The starting design is a 125-residue nanobody (VHH) against L-2-amino-thiazoline-4-carboxylic acid hydrolase from a Clostridiaceae bacterium. All structures and binding effects described here are predicted by computation, not measured in a laboratory.

Target sequence: MSEKMYAEEELVREVRAANIVRGKWFALLAKHIPAEIFDEAAKKACWEFGLSRKEAAGGECGSSIPMAEYFASGASAKVFQCEILEKSPEKTRLHIGSCPLVEGFRQVGCTPEQIAHYCDLICNGDYGTADSVGLTCTFGELIAHGGKVCDMTLALKK

Starting design: QVQLVESGGGVVQTGDSLMLSCTVSGHGFSKKGGGWFRQTPRKQREFVAAISATAVNLIYGNSVKGRFTVSRDNAKNMVYLRMNSLKPEDTAVYFCAVTSKHTHPLDDEELYDYWGQGTQVTVSS

Modelled complex:
């Protein structure tokens, strides 16, 4: 059989569905593991996952732009509705307009407090990637904390 | 407005332990990250430790890692720094700080919105 090509809209829909499933599994594991144990494992796992994205995020190159463009490209950028608002080598600001992981948490009945907690664990992935390429990642607001967007800033470490 | 008051400083001997407390007044403490910095008269302010709003994320400066523990109690609006195995080089004014940013480690003092006035810790040889 030759390779099968899919329409972009169909692929984006399936990538979104897969990310909702990621959120469901994360929350269901958290419910069945003592919180202290789960939190430590999740922080470590998310950080290690973040480190694994170093090359895809452009490596340590003295600029915030490659990691921002990595987040803002491809099907994932459409699923998460990523938009670069300010772009420079020293500092890049992005909005993330949709989080299918949070949608997955909601679908399995997580409370607002649980959703905020789980997002804070998962953000270690972004922090790990930023650290691996010489950047600091901060957020001004987060969807999981009741915000309308995740307001992400990537800046060179000082 | 947000105000921070440190307490628990004092004079101790090498090897002792000490716990600093920071009371944070005002609304929204549970949504603010906390941090500890220290300063000696002849050096720049040094990052000590930081804790996220939910206490999920913690980081430590290299000089204190393994000896200091940062924690928080959101019900009491408190940030804590437990300092074990104190050394003379830990002598400094310790400052509590908070930020409204949601982030992992904030070792950059410029990211903190509010600061306490500091408490002196002196470690005798």
């Amino acid at each position: 059989m030759s390779e099968k090509m899919y329409a972009e809209e169909e692929l984006v829909r399936e990538v979104r569905a897969a990310n909702i499933v990621r959120g469901k599994w994360f929350a269901l594991l958290a419910k069945h593991i003592p919180a202290e144990i789960f939190d430590e494992a999740a922080k470590k796992a998310c950080w290690e996952f973040g480190l694994s994205r170093k090359e895809a995020a452009g490596g340590e190159c003295g600029s915030s732009i490659p990691m921002a463009e990595y987040f803002a490209s491809g099907a994932s950028a459409k699923v998460f509705q990523c938009e670069i608002l300010e772009k420079s080598p020293e500092k890049t600001r992005l909005h993330i307009g949709s989080c299918p992981l949070v949608e997955g948490f909601r679908q399995v009945g997580c409370t607002p407090e649980q959703i905020a907690h789980y997002c804070d664990l998962i953000c270690n992935g972004d922090y790990g990637t930023a650290d691996s390429v010489g950047l600091t990642c901060t957020f001004g607001e987060l969807i999981a904390h009741g915000g309308k967007v995740c307001d992400m800033t990537l800046a060179l470490k000082k | 407005q947000v105000q921070l008051v440190e307490s628990g400083g004092g004079v101790v001997q090498t090897g002792d332990s000490l716990m600093l407390s920071c009371t944070v007044s005002g609304h929204g403490f549970s949504k603010k990250g906390g941090g500890w910095f220290r300063q000696t008269p002849r050096k720049q302010r040094e990052f000590v430790a930081a804790i996220s709003a939910t206490a999920v994320n913690l980081i430590y400066g290299n000089s204190v890692k393994g000896r200091f523990t940062v924690s928080r109690d959101n019900a009491k609006n408190m940030v804590y720094l437990r300092m074990n195995s104190l050394k003379p080089e830990d002598t400094a004014v310790y400052f509590c700080a908070v930020t409204s940013k949601h982030t992992h480690p904030l070792d950059d003092e410029e990211l903190y919105d509010y600061w306490g006035q500091g408490t002196q810790v002196t470690v005798s040889s």

Numbering is sequential along each chain, with no antibody scheme applied. The binder's CDR2 loop sits against target helices: T54 hydrogen-bonds to target D120 and N57 to target N124, while V56 makes a backbone hydrogen bond to target K43 and rests against target H117, D120 and L121.

CDR3 lies along a target strand. Binder H102 pairs backbone to backbone with target F139 and nestles among target F139, L142 and H145. Binder T103 hydrogen-bonds to the backbone of target C137 and leans on target T138. Binder H104 meets target Y127, and binder E110 forms a salt bridge with target K158. This is the first working design, the reference on which variants are built until one improves on it.

## Variant 1

With V56T and T103L, the nanobody is predicted to be a weaker binder than the working design. It cannot be placed reliably on the target, so its new contacts are unknown. Threonine brings a hydroxyl to where valine meets target L121, and leucine has no hydroxyl to offer the backbone of target C137. Either could be costly.

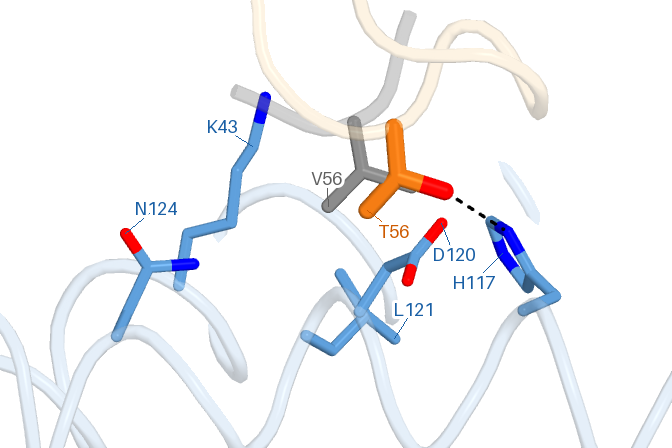
V56T is shown with the old side chain in gray, the new one in orange, and target K43, H117, D120, L121 and N124 in blue. These views use one predicted model apiece and draw its polar contacts as dashes; the text follows the consensus of the predictions, so the two can differ.

## Variant 2

On this prediction, S100G and L111F in CDR3 would make binding weaker. The original S100 only grazes target G140, as L111 does target T138, and the variant's position is uncertain. Such light contacts do not explain the loss.

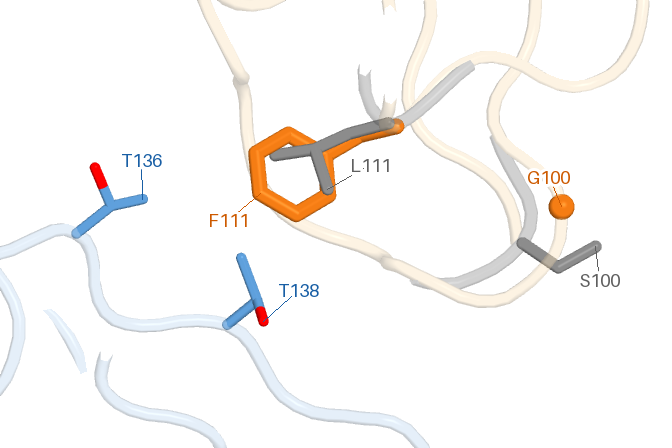
L111F and S100G are laid onto the earlier design's pose, beside target T136 and T138.

## Variant 3

The variant with V56D and N57V is modelled to engage the target less strongly than the working design. No dependable pose emerges. Aspartate would put a negative charge near target D120, and valine cannot reproduce asparagine's side-chain hydrogen bonding at target N124, so both are plausible causes.

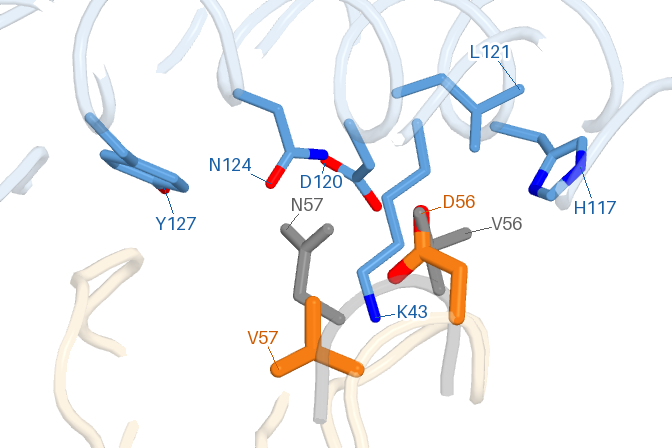
V56D and N57V are shown with target K43, D120, L121 and N124.

## Variant 4

The likely effect of K101R and L106I in CDR3 is that predicted binding gets weaker. Beforehand, K101 brushes target T138 and F139, and L106 brushes target T138. Both changes are conservative, and without a trustworthy placement of the variant the cause stays open.

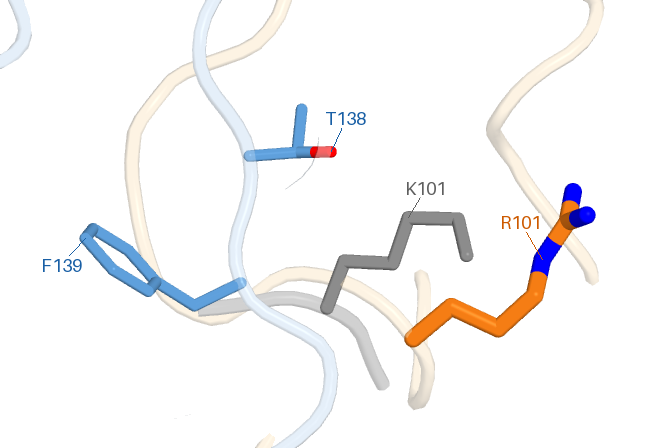
K101R is laid onto the earlier design's pose, beside target T138 and F139.

## Variant 5

Carrying V56E and H102S, the nanobody is expected to be a weaker binder. Its pose is unresolved. Glutamate again brings an acid toward target D120, while serine is probably too small to cover target F139, L142 and H145 as the histidine ring does.

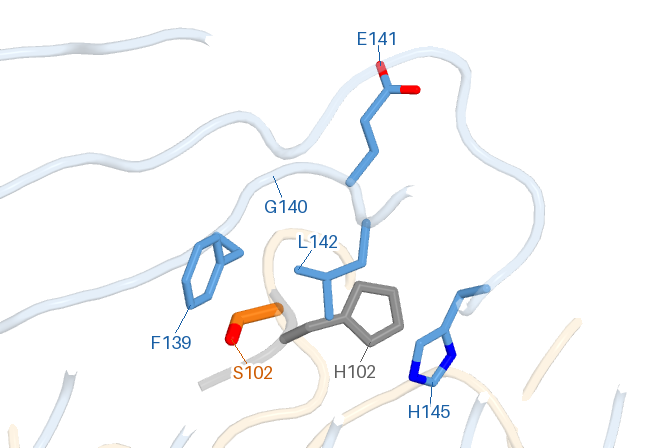
H102S is laid onto the earlier design's pose, near target F139, L142 and H145.

## Variant 6

On this prediction, H104P and P105D in CDR3 would make binding much stronger. P104 takes over histidine's contact with target Y127, and D105 lightly touches target T136 where P105 had no lasting contact. Elsewhere, binder K31 gains packing against target H145 and binder T54 against target A116 and H117, although N57 loses its hydrogen bond to target N124.

Proline restricts the backbone, so moving it by one position may reshape the loop and reseat the whole binder. Neither change is tested alone, and both enter the working design.

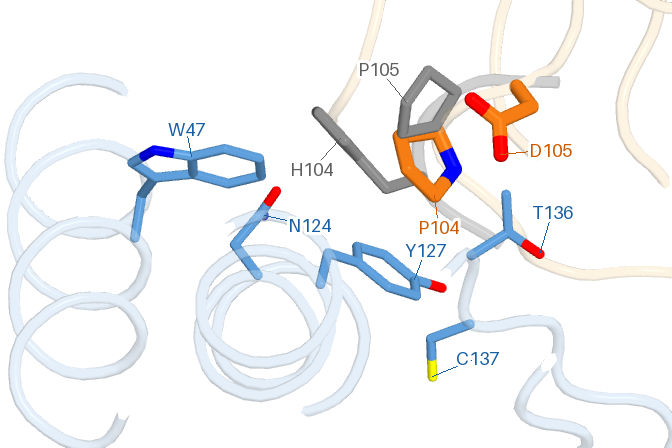
H104P and P105D are shown with target W47, Y127, T136 and C137.

## Variant 7

The variant with S30L and T54N is computed to engage the target far less strongly than the working design. In CDR1, L30 gives up serine's faint contact with target H145. The larger visible loss is at 54: threonine fits against target A116, H117 and D120 and hydrogen-bonds to the last, whereas asparagine only skims that aspartate. Binder V56 also loses its packing with target D120 and L121, suggesting that CDR2 loosens from the helix, even as D105 settles against target T136.

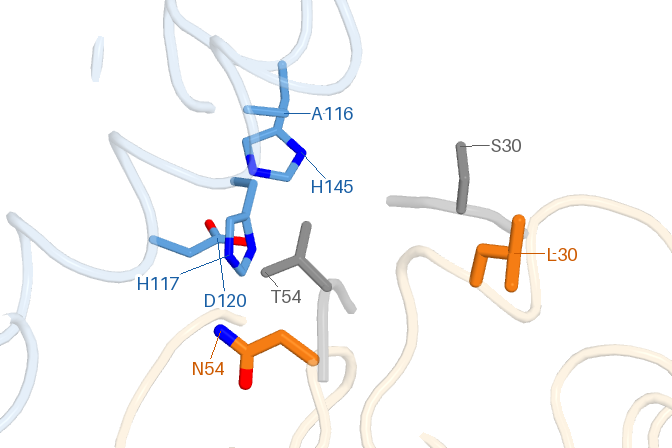
T54N and S30L are shown with target A116, H117, D120 and H145.

## Variant 8

The expected effect of V56R and D105Y is that binding gets much weaker. R56 contacts and hydrogen-bonds to target H117, but abandons valine's backbone bond to target K43 and its packing with target K43, D120 and L121. Y105 reaches more of the target than aspartate does, covering target T136, C137 and T138 and bonding to the C137 backbone. Meanwhile, binder K31 loses its packing with target H145, and T54 with target A116 and H117. The local gains apparently cannot repay losses across CDR1 and CDR2.

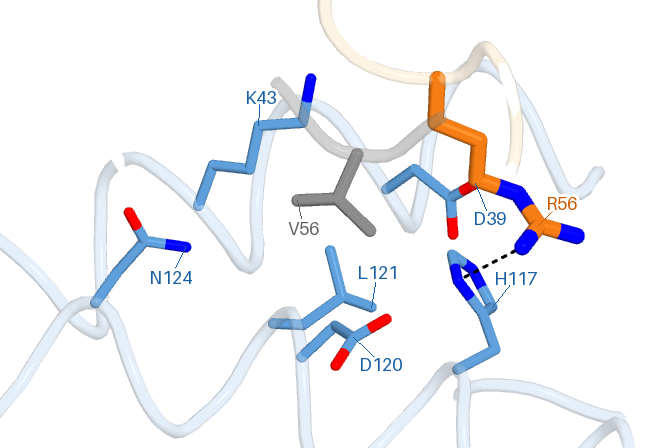
V56R is shown with target K43, H117, D120 and L121.

## Variant 9

With S100Y and T103I, the nanobody is predicted to be a much weaker binder, and it has no reliable pose. Isoleucine keeps threonine's branching but lacks a hydroxyl for the backbone of target C137. Tyrosine adds bulk where serine just reaches target F139 and G140. Either might unsettle CDR3 on the strand.

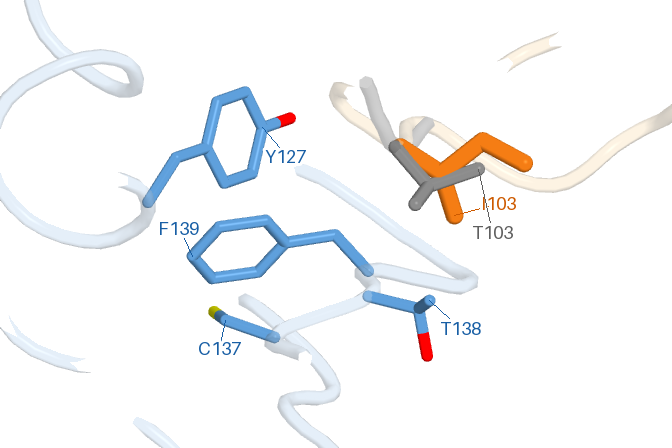
T103I is shown with target Y127, C137, T138 and F139.

## Variant 10

On this prediction, G34L and N57H would make binding stronger. N57 by now only brushes target K43 and N124. H57 restores the hydrogen bond to target N124 and rests against target Y127, as suits a ring that is both polar and aromatic. Position 34 in CDR1 has no stable target contact before or after, so histidine offers the more direct explanation, although leucine could help from within the binder. Both changes join the working design.

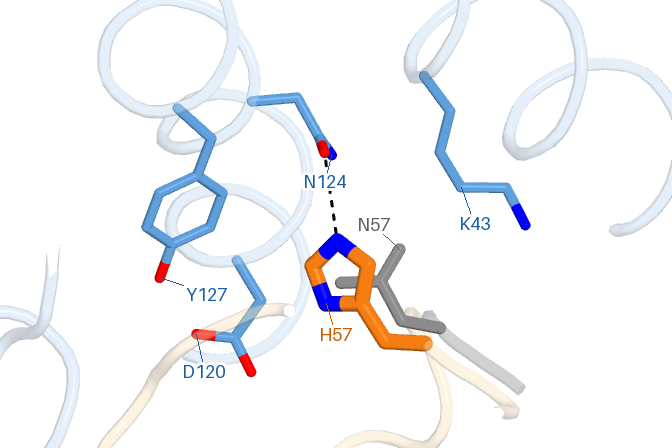
N57H is shown with target K43, D120, N124 and Y127.

## Variant 11

The variant with A53T and H102Q is modelled to engage the target less strongly than the working design. In CDR2, T53 presses against target H145, where alanine only grazes target D120 and H145. Q102 keeps histidine's backbone bonds to target Y127 and F139, along with its packing partners. The contacts do not account for the decline.

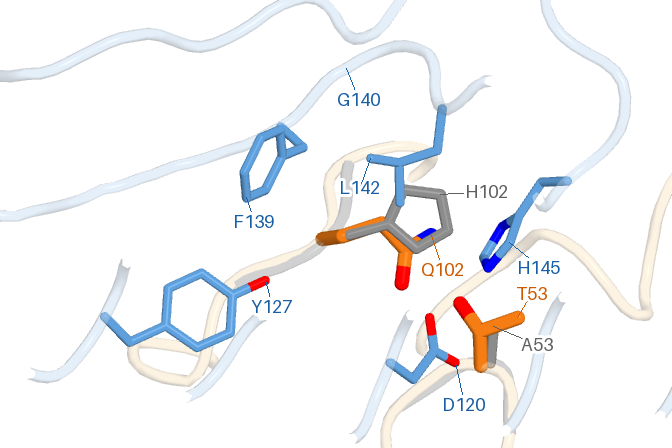
H102Q and A53T are shown with target D120, Y127, F139, L142 and H145.

## Variant 12

The predicted effect of T54N and T103S is that binding gets much weaker. N54 keeps the hydrogen bond to target D120 and contact with target H117, but no longer packs with target A116 or D120. S103 stays against target T138 yet loses the bond to the target C137 backbone, despite having a hydroxyl. Threonine's methyl group may help to aim that hydroxyl.

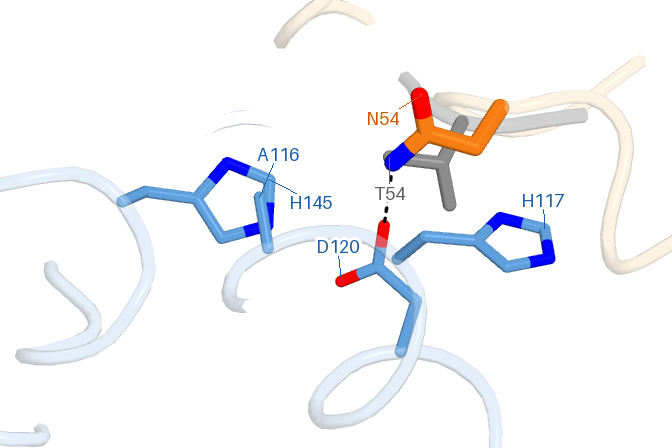
T54N is shown with target A116, H117, D120 and H145.

## Variant 13

Carrying T54S and K101R, the nanobody is expected to be a weaker binder. S54 adds a hydrogen bond to target H117 and keeps the one to target D120, but without the methyl group it loses target A116. R101 lies against target T138, as lysine now does. The lost packing may matter, though K101R also appears in weaker variant 4 and could share the blame.

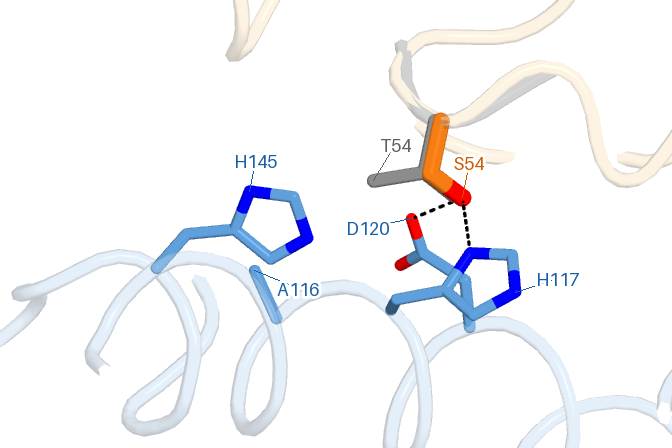
T54S is shown with target A116, H117, D120 and H145.

## Variant 14

On this prediction, T54F and D108N would leave binding about the same. F54 gives up the hydrogen bond to target D120 but still covers target A116, H117 and D120, and extends to target E113. Position 108 in CDR3 has no steady contact either way, while binder D105 gains packing with target T136. Broader coverage of the helix may offset the missing bond. The working design is unchanged.

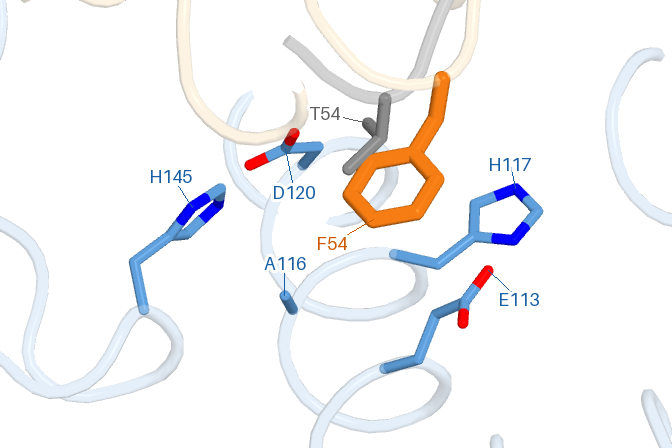
T54F is shown with target E113, A116, H117 and D120.

## Variant 15

The variant with H102Y and T103R is computed to engage the target about as strongly as the working design. Y102 preserves histidine's backbone bonds and packing partners. R103 stays against target T138 and hydrogen-bonds to it in place of the target C137 backbone, so one polar contact may substitute for another. Neither change is carried forward.

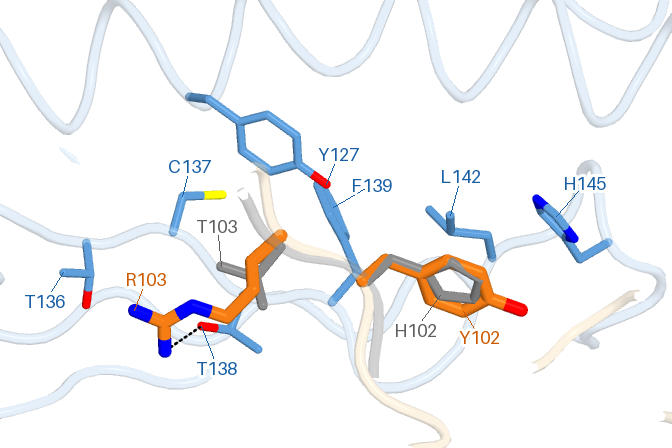
H102Y and T103R are shown with target C137, T138, F139, L142 and H145.

## Variant 16

The expected effect of T54L and T103M is that binding gets much weaker. L54 retains target A116 and H117 but loses both the hydrogen bond and the packing with target D120, whereas phenylalanine keeps the packing. M103 remains against target T138 and gains a backbone bond to target Y127, but drops the bond to target C137. Removing both hydroxyls without enough compensation is a plausible cause.

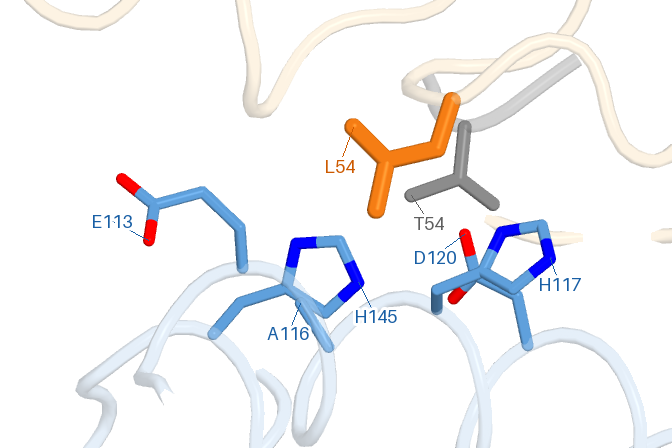
T54L is shown with target E113, A116, H117 and D120.

## Variant 17

With K31F and P104D, the nanobody is predicted to be a weaker binder. In CDR1, lysine lies against target H145 and hydrogen-bonds to its backbone, and phenylalanine does neither. D104 still meets target Y127, but the backbone bond to that residue shifts from binder H102 to T103, and K101 loses its packing with target T138. Both the lost CDR1 anchor and a less constrained CDR3 could contribute.

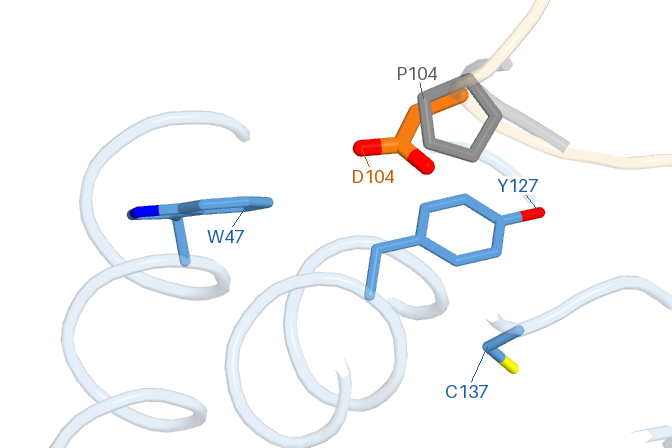
P104D is shown with target W47, Y127 and C137.

## Variant 18

On this prediction, H102Y and L111A would make binding weaker. Y102 adds contact with target E141 and a hydrogen bond to target H145, but loses its backbone bond to target Y127. A111 forfeits leucine's slight touch on target T138. Binder H57 also loses its packing with target Y127, and T103 its bond to target C137. Since tyrosine is tolerated alongside T103R in variant 15, L111 may help support the loop, though its effect is not isolated.

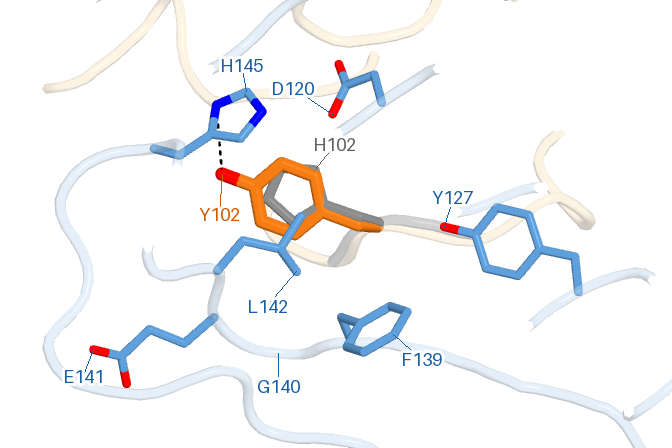
H102Y is shown with target Y127, F139, E141, L142 and H145.

## The resulting design

The best design overall is variant 10, which carries G34L, N57H, H104P and P105D. It is predicted to bind far more strongly than the starting design, and its interface is modelled with confidence.

Final sequence: QVQLVESGGGVVQTGDSLMLSCTVSGHGFSKKGLGWFRQTPRKQREFVAAISATAVHLIYGNSVKGRFTVSRDNAKNMVYLRMNSLKPEDTAVYFCAVTSKHTPDLDDEELYDYWGQGTQVTVSS

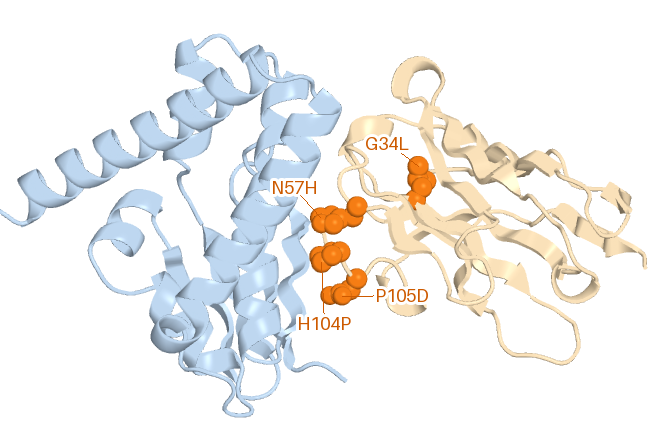
The final complex is shown with the target in pale blue, the binder in pale orange and the side chains that differ from the start as orange spheres.

## What this target wants

The predictions favor a binder that holds the target's helical patch and its C137 to F139 strand together. Because the changes come in pairs, preferences at single positions are inferences.

In CDR2, they favor a residue at 54 that packs across target A116, H117 and D120. Threonine does so with a hydrogen bond and phenylalanine appears tolerated, while asparagine, serine and leucine cover less. Compact, nonpolar valine suits 56, beside target K43, D120 and L121, and histidine at 57 links target N124 and Y127.

In CDR3, they favor histidine or possibly tyrosine at 102, with its backbone paired to target F139. Position 103 does best with a side chain that hydrogen-bonds to the strand, as threonine and arginine do. The P104 and D105 pair is worth keeping, as are K101 against target T138 and, in CDR1, K31 against target H145.

The predictions argue against polar or charged residues at 56, nonpolar ones at 103, and treating lightly contacting positions such as 100 and 111 as free to change. New contacts tend not to help when they come at the expense of established ones in the other loops.